Scientist: A glutamate on a helix of Vibrio chorismate mutase sits where two loops of our nanobody meet.

The target sequence is: MARQTHHLDNVIARLLRDRGLIKHEIESYLKREVYHLQPNEIAKVKKYAMHFGLDAQGKLIEEILEIRRESLIHKLTHSAIETKPLSVA

The starting binder is: QVQLQESGGGLVQAGGSLRLSCAASGSTISNNIVGWYRQAPGKQRELVAVITRSSTNYADSVKGRFTISRDNAKNTVYLQMDSLRPEDTAVYYCNAHAYTNIPREYWGQGTQVTVSS

Computed backbone of the complex, before any changes:
């Protein structure tokens, strides 16, 4: 199932392209930094679903991703320009 | 490093209203998930209402009677409780935690709500 592109993902991708990252590296960065939930975040969303159901869980996940996107955009806008590409691992 | 203080509890007749406050100090809670819990004597603590950045959710037992809200300027979360019933009698606690990879929850000391018939 193809994931729909969020408009802030496009902003992050543009900032990363400006830093010299190519398509594959940008995709890996977004997967790692925006979409990958940490174990304690997974526990939070599971507990939320127990109380309020899967629709509420989905909304909470979207809010987590949005906060991460905002944090990354702030960081990438305020960081000194780096010539070294980000790791793809 | 966040301190939470509940207030607004008390004794009220059935059908009445109370507004609880959860005031935060030490750090802003505008980007926290904030919940109200309650615990009646001899019962387990139960989640009553939650406010997130863009949504609210309620336990079925309080839907339509309770409203959670946030005032970021005052760093405070409220629980408006209308049409109170004796079954709502409990100590009410507020709880806050971050969305992100921060391990701590913060709890207030609680405020007593007693609903007489």
């Amino acid at each position: 199932m193809a994931r729909q592109t969020h408009h802030l993902d496009n902003v992050i991708a543009r900032l990363l392209r400006d830093r010299g990252l190519i398509k594959h590296e940008i995709e890996s960065y977004l997967k790692r930094e925006v979409y990958h939930l940490q174990p304690n975040e997974i526990a939070k969303v599971k507990k939320y679903a127990m109380h309020f159901g899967l629709d509420a869980q989905g909304k909470l996940i979207e809010e987590i991703l949005e906060i991460r996107r905002e944090s990354l955009i702030h960081k990438l806008t305020h960081s000194a320009i780096e010539t070294k590409p980000l790791s793809v691992a | 490093q966040v301190q939470l203080q509940e207030s607004g509890g008390g004794l009220v007749q059935a059908g009445g209203s109370l507004r609880l406050s959860c005031a935060a100090s030490g750090s802003t809670i505008s980007n926290n998930i904030v919940g109200w819990y309650r615990q009646a004597p001899g019962k387990q603590r139960e989640l009553v209402a939650v406010i997130t950045r863009s949504s609210t959710n309620y336990a079925d037992s309080v839907k339509g009677r309770f409203t959670i809200s946030r005032d970021n300027a005052k760093n405070t979360v409220y629980l408006q409780m209308d049409s109170l019933r004796p079954e709502d009698t409990a100590v009410y606690y507020c709880n806050a935690h971050a969305y992100t990879n921060i391990p701590r929850e913060y709890w207030g000391q609680g405020t007593q709500v007693t609903v007489s018939s």

Colleague: That is target Glu63, numbering each chain sequentially rather than by an antibody scheme. All the structures and binding effects here come from computation, not measurement.

Scientist: Binder Arg53 and Ser54 in CDR2 both hydrogen-bond to it, and Arg53 also touches target Ile67 and pairs with Glu70. What does R53S/S54G do?

Colleague: Computed binding goes down sharply, with no reliable placement of the binder. Losing the salt bridge and loosening the loop may both contribute.

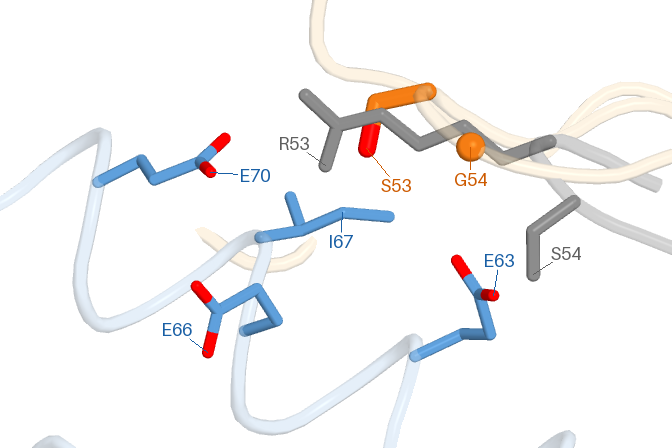
R53S/S54G is shown near target Glu63 and Glu70, with old side chains gray, new ones orange and target residues blue. These views use one predicted model apiece and draw its polar contacts as dashes; the text counts only contacts that most of the models share.

Scientist: And S54R/P103S? Binder Ser54 bonds to target Glu63, while Pro103 in CDR3 has no lasting contact.

Colleague: This mutant is predicted to bind better and becomes the parent. Arg54 keeps the backbone bond and forms a salt bridge with target Glu66, while Ser103 hydrogen-bonds to target Asn40. Positive charge plausibly suits this acidic helix, though either replacement could be responsible.

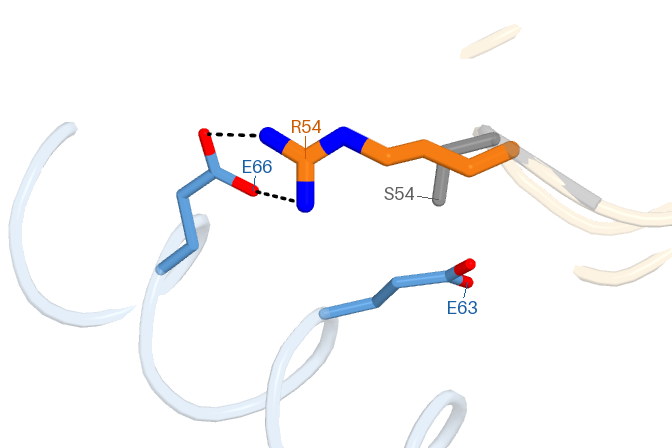
S54R is shown beside target Glu63 and Glu66.

Scientist: What about T28S/A98D/Y99W? Of these, only Tyr99 engages the target, bonding to Glu63 and resting against Ile64 and Ile67.

Colleague: Computed binding goes up, and all three carry forward. Trp99 lies against target Glu41, Lys44 and Ile64, with a backbone hydrogen bond to Arg68. Binder Asn95 and His97 gain bonds to target Lys44. Ser28 and Asp98 make no steady contact, so the broader ring is the likeliest cause, though it is not isolated.

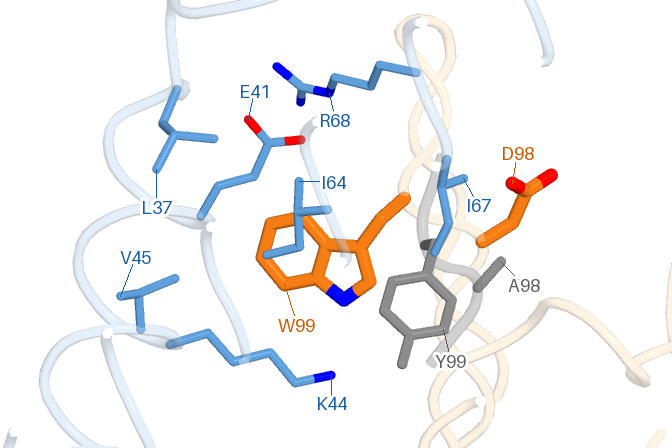
Y99W/A98D is shown with target Glu41, Lys44, Ile64 and Arg68.

Scientist: Binder Thr52 bonds to target Glu63, Tyr58 grazes target Phe52, and His97 bonds to target Lys44. How does T52N/Y58M/H97Y fare?

Colleague: It is predicted to bind worse. Asn52 and Tyr97 bond instead to target Tyr48 and Asn40, and Met58 stays peripheral. Binder Asn95 also loses its bond to target Lys44, so the new bonds seem poor substitutes.

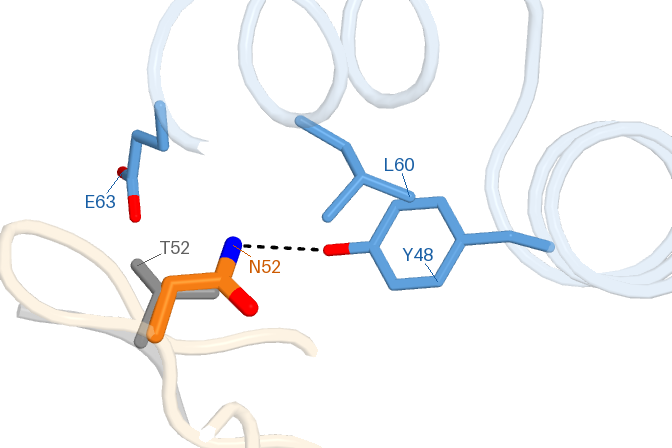
T52N is shown near target Tyr48, Leu60 and Glu63.

Scientist: W99V/N101Y changes the tryptophan spanning target Glu41, Lys44 and Ile64, and an asparagine bonded to target Glu33 and Lys75. What follows?

Colleague: A large drop in computed binding. Val99 reaches only target Ile64 and Ile67, and Tyr101 finds no stable partner. Shorter reach and lost hydrogen bonds may both matter.

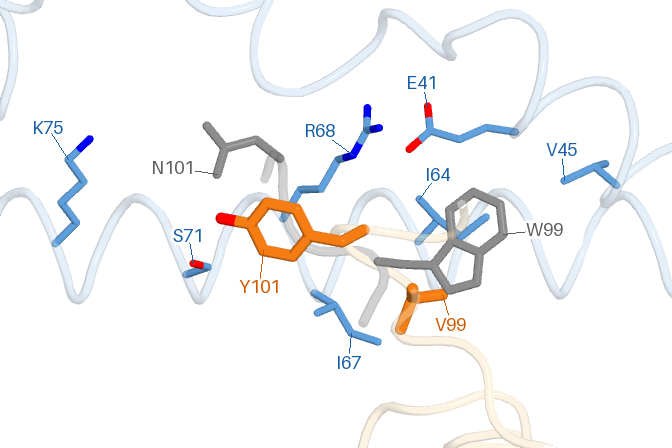
W99V/N101Y is shown with target Glu41, Ile64, Ile67 and Lys75.

Scientist: Binder Arg54 now leans on target Glu63. What does R54N do alone?

Colleague: Computed binding goes down. Asn54 adds a backbone bond to that glutamate, but binder Trp99 slips off target Glu41 and Lys44. Arginine's length or charge may help position the binder.

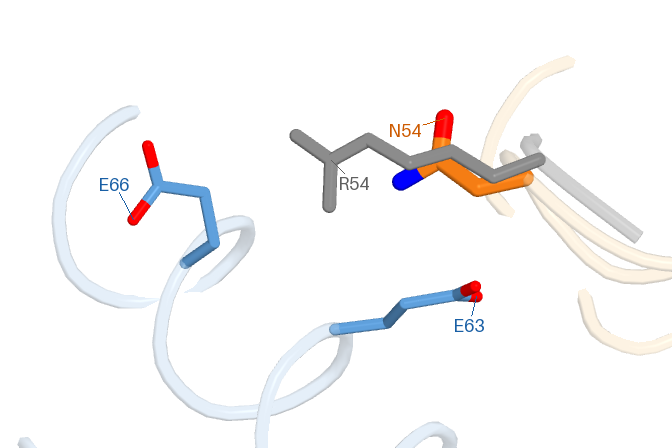
R54N is shown beside target Glu63 and Glu66.

Scientist: And V50F/R54Y? Binder Val50 nestles against target Tyr48 and Phe52, and Arg54 against target Glu63.

Colleague: The mutant is predicted to bind far worse, and no dependable complex emerges. Phenylalanine may crowd the target's aromatic rings, but the arginine is gone too.

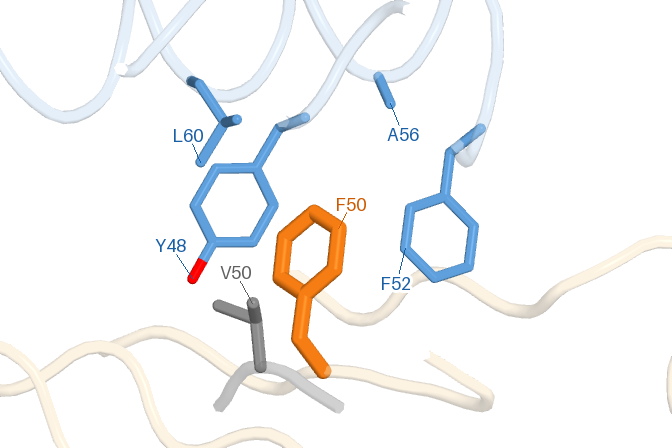
V50F is shown with target Tyr48 and Phe52.

Scientist: V50R/N57H/S103G replaces that same valine, along with Asn57, bonded to target Tyr48, and Ser103, now bonded to target Glu41. The result?

Colleague: Computed binding goes far down, leaving the binder's position uncertain. Burying a long, charged side chain in the aromatic patch could be costly, as could disturbing those bonds.

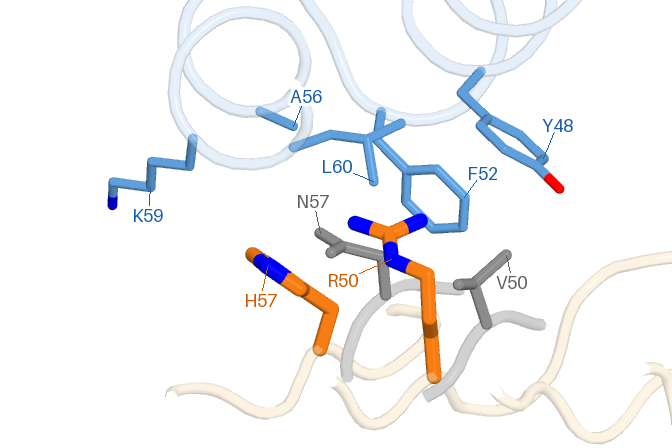
N57H/V50R is shown near target Tyr48, Phe52 and Lys59.

Scientist: What of W99L alone, where the ring covers target Glu41, Lys44 and Ile64?

Colleague: It is predicted to bind worse. Leu99 touches only target Ile64 and Ile67, and neighbouring binder residues lose their hold on target Lys44, Ser71 and Glu33. Hydrophobicity apparently cannot replace tryptophan's breadth.

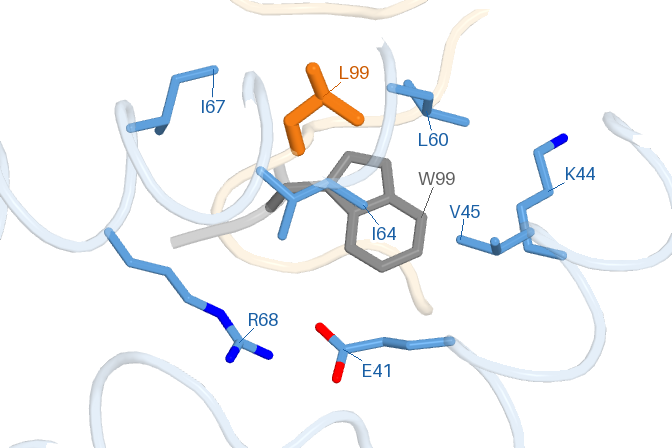
W99L is shown among target Glu41, Lys44, Ile64 and Ile67.

Scientist: Binder Asn95 hydrogen-bonds to target Lys44, Glu105 forms a salt bridge with it, and Arg54 touches target Glu63. How about R54N/N95V/E105Y?

Colleague: Computed binding goes down steeply. Asn54 makes its backbone bond again, but Val95 has no steady partner and Tyr105 only skims the lysine. The drop exceeds that of R54N alone, suggesting that the lysine's polar partners matter.

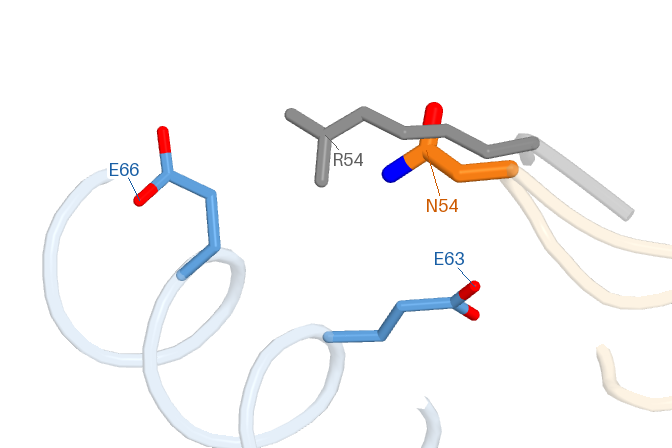
R54N is shown near target Glu63 and Glu66.

Scientist: Take I33S/R53Y/N57L. Binder Ile33 rests on target Leu60, Arg53 pairs with target Glu70, and Asn57 bonds to target Tyr48.

Colleague: That mutant is predicted to bind much worse. Leu57 settles against target Phe52, Ala56 and Leu60, and Tyr53 keeps the backbone bond to target Glu63. All the interactions you name disappear, however, which probably outweighs the new packing.

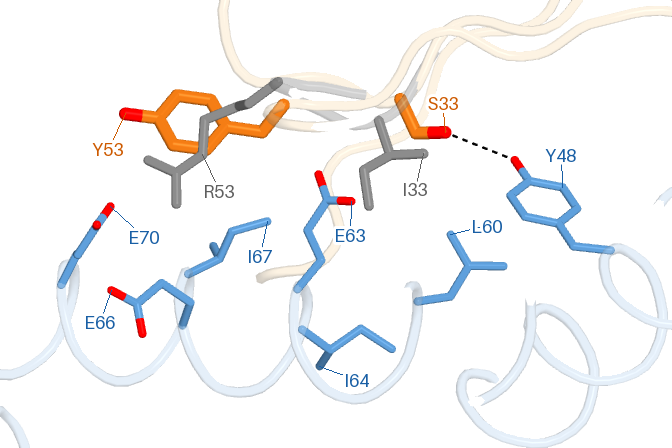
R53Y/I33S is shown with target Tyr48, Leu60, Glu63 and Glu70.

Scientist: Binder Ile102 only brushes target Lys75. What happens with I102P?

Colleague: Computed binding goes up greatly, making this the parent. Pro102 has no steady contact itself, but binder Asn101 now rests against target Arg68, and Ser103 against target Glu41. Proline restricts the backbone, so it may hold CDR3 in a shape that fits.

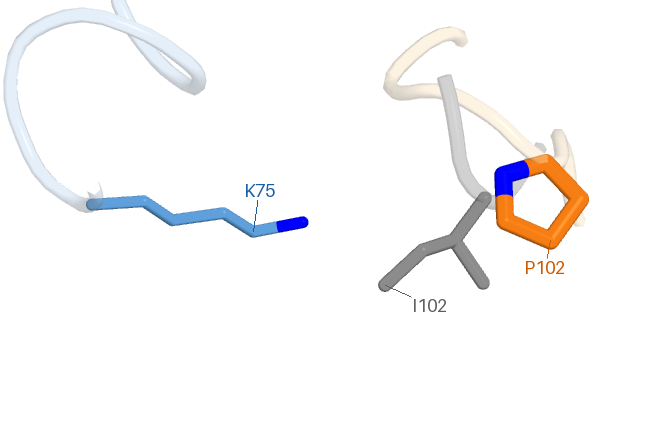
I102P is shown near target Lys75.

Scientist: And R54Y/W99Q? Binder Arg54 touches target Glu63, while Trp99 now spans target Glu41, Lys44, Ile64 and Ile67.

Colleague: It is predicted to bind far worse, with no trustworthy arrangement to inspect. Glutamine lacks the ring's broad nonpolar face and tyrosine lacks arginine's charge, so either could hurt.

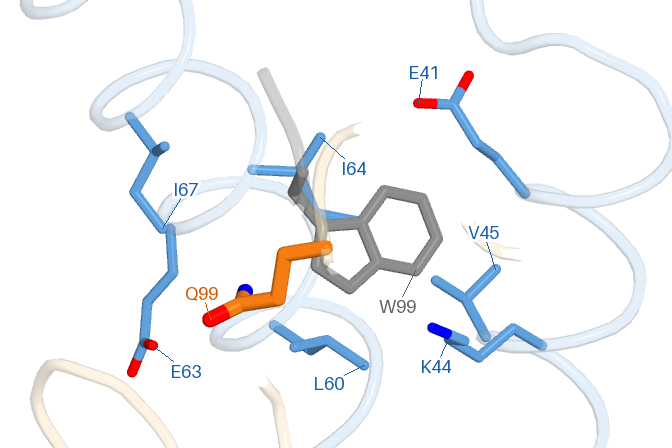
W99Q is shown among target Glu41, Lys44, Ile64 and Ile67.

Scientist: Binder Ala59 just reaches target Phe52. What does A59Y do?

Colleague: Computed binding is essentially unchanged, so the parent stays. Tyr59 meets target His51, and binder Leu47 gains a backbone bond to that histidine, but these contacts bring no evident benefit.

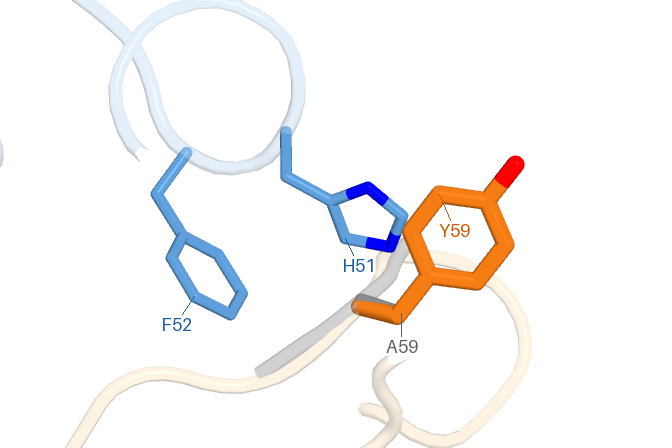
A59Y is shown beside target His51 and Phe52.

Scientist: Binder Ser103 holds target Glu41 through backbone and side-chain hydrogen bonds, and Arg54 lies against target Glu63. How does R54G/S103N compare?

Colleague: Computed binding goes down a long way. Gly54 makes only a backbone bond, Asn103 loses the backbone bond to target Glu41, and binder Asn101 leaves target Arg68. Asparagine may fit this turn poorly, though removing arginine confounds that reading.

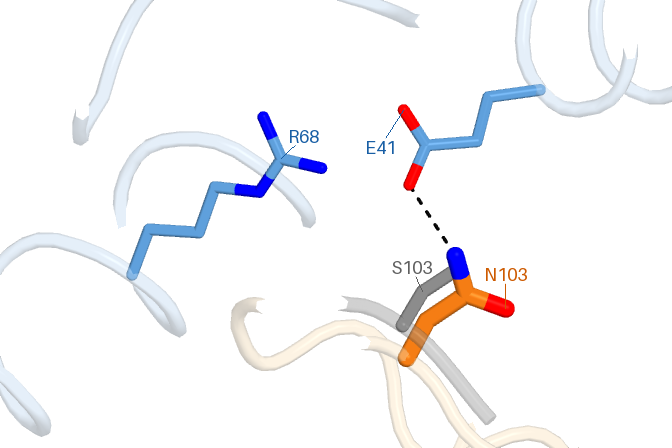
S103N is shown with target Glu41 and Arg68.

Scientist: What about H97E/S103P, replacing residues bonded to target Lys44 and Glu41, respectively?

Colleague: The mutant is predicted to bind far worse. Despite its complementary charge, Glu97 hardly meets the lysine, and binder Asn95 loses its bond there. Pro103 still touches target Glu41 but cannot donate a hydrogen bond, which probably adds to the loss.

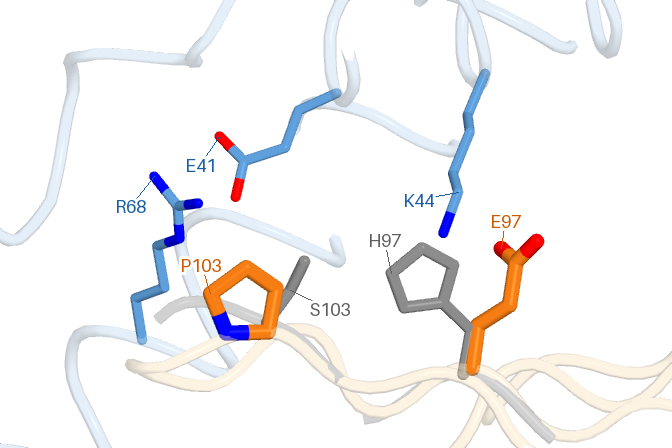
S103P/H97E is shown with target Glu41, Lys44 and Arg68.

Scientist: And N31S/N95G? Binder Asn31 grazes target Ile67, and Asn95 bonds to target Lys44.

Colleague: Computed binding goes down. Ser31 remains marginal, while Gly95 has no steady contact and binder His97 also loses its bond to the lysine. That weakened network is the likely reason.

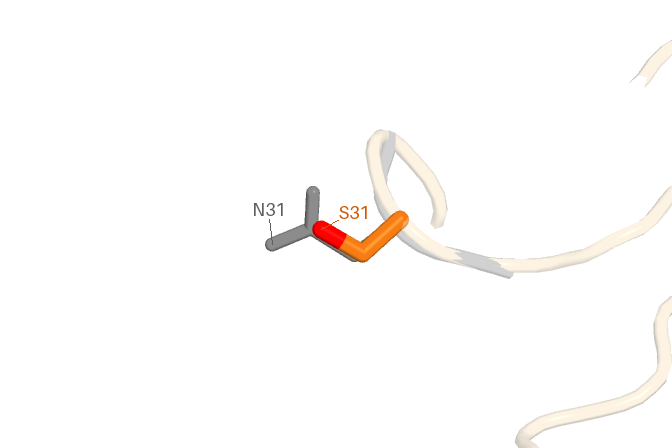
N31S is shown with no target residue close enough to draw.

Scientist: Which design comes out best?

Colleague: The parent carrying T28S/S54R/A98D/Y99W/I102P/P103S, which is predicted to bind far better than the start, with a confidently modelled interface.

Its sequence is: QVQLQESGGGLVQAGGSLRLSCAASGSSISNNIVGWYRQAPGKQRELVAVITRRSTNYADSVKGRFTISRDNAKNTVYLQMDSLRPEDTAVYYCNAHDWTNPSREYWGQGTQVTVSS

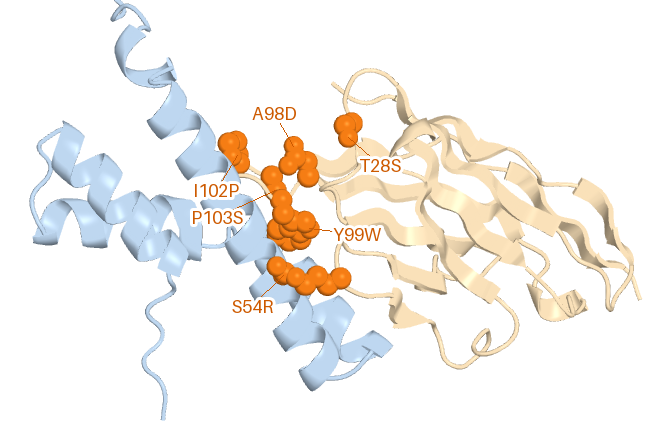
The final complex is shown with the target pale blue, the binder pale orange and side chains that differ from the start as orange spheres.

Scientist: So what does this target want from a binder?

Colleague: In CDR3, the predictions favor a broad Trp99 reaching from target Glu41 and Lys44 to Ile64 and Ile67, a rigid Pro102, and a small hydrogen-bond donor, Ser103, facing target Glu41. Binder Asn95, His97 and Glu105 give target Lys44 polar and acidic partners.

In CDR2, they favor Thr52 bonded to target Glu63, with positive Arg53 and Arg54 along that acidic helix. Compact Val50 and polar Asn57 suit target Tyr48 and Phe52, with the binder's nonpolar Ile33 and Leu47 alongside.

They disfavor shrinking Trp99 or giving up Arg54. Less certainly, because those replacements come in groups, they also disfavor bulk at binder position 50 and removing the hydrogen bonds around target Lys44 and Glu41.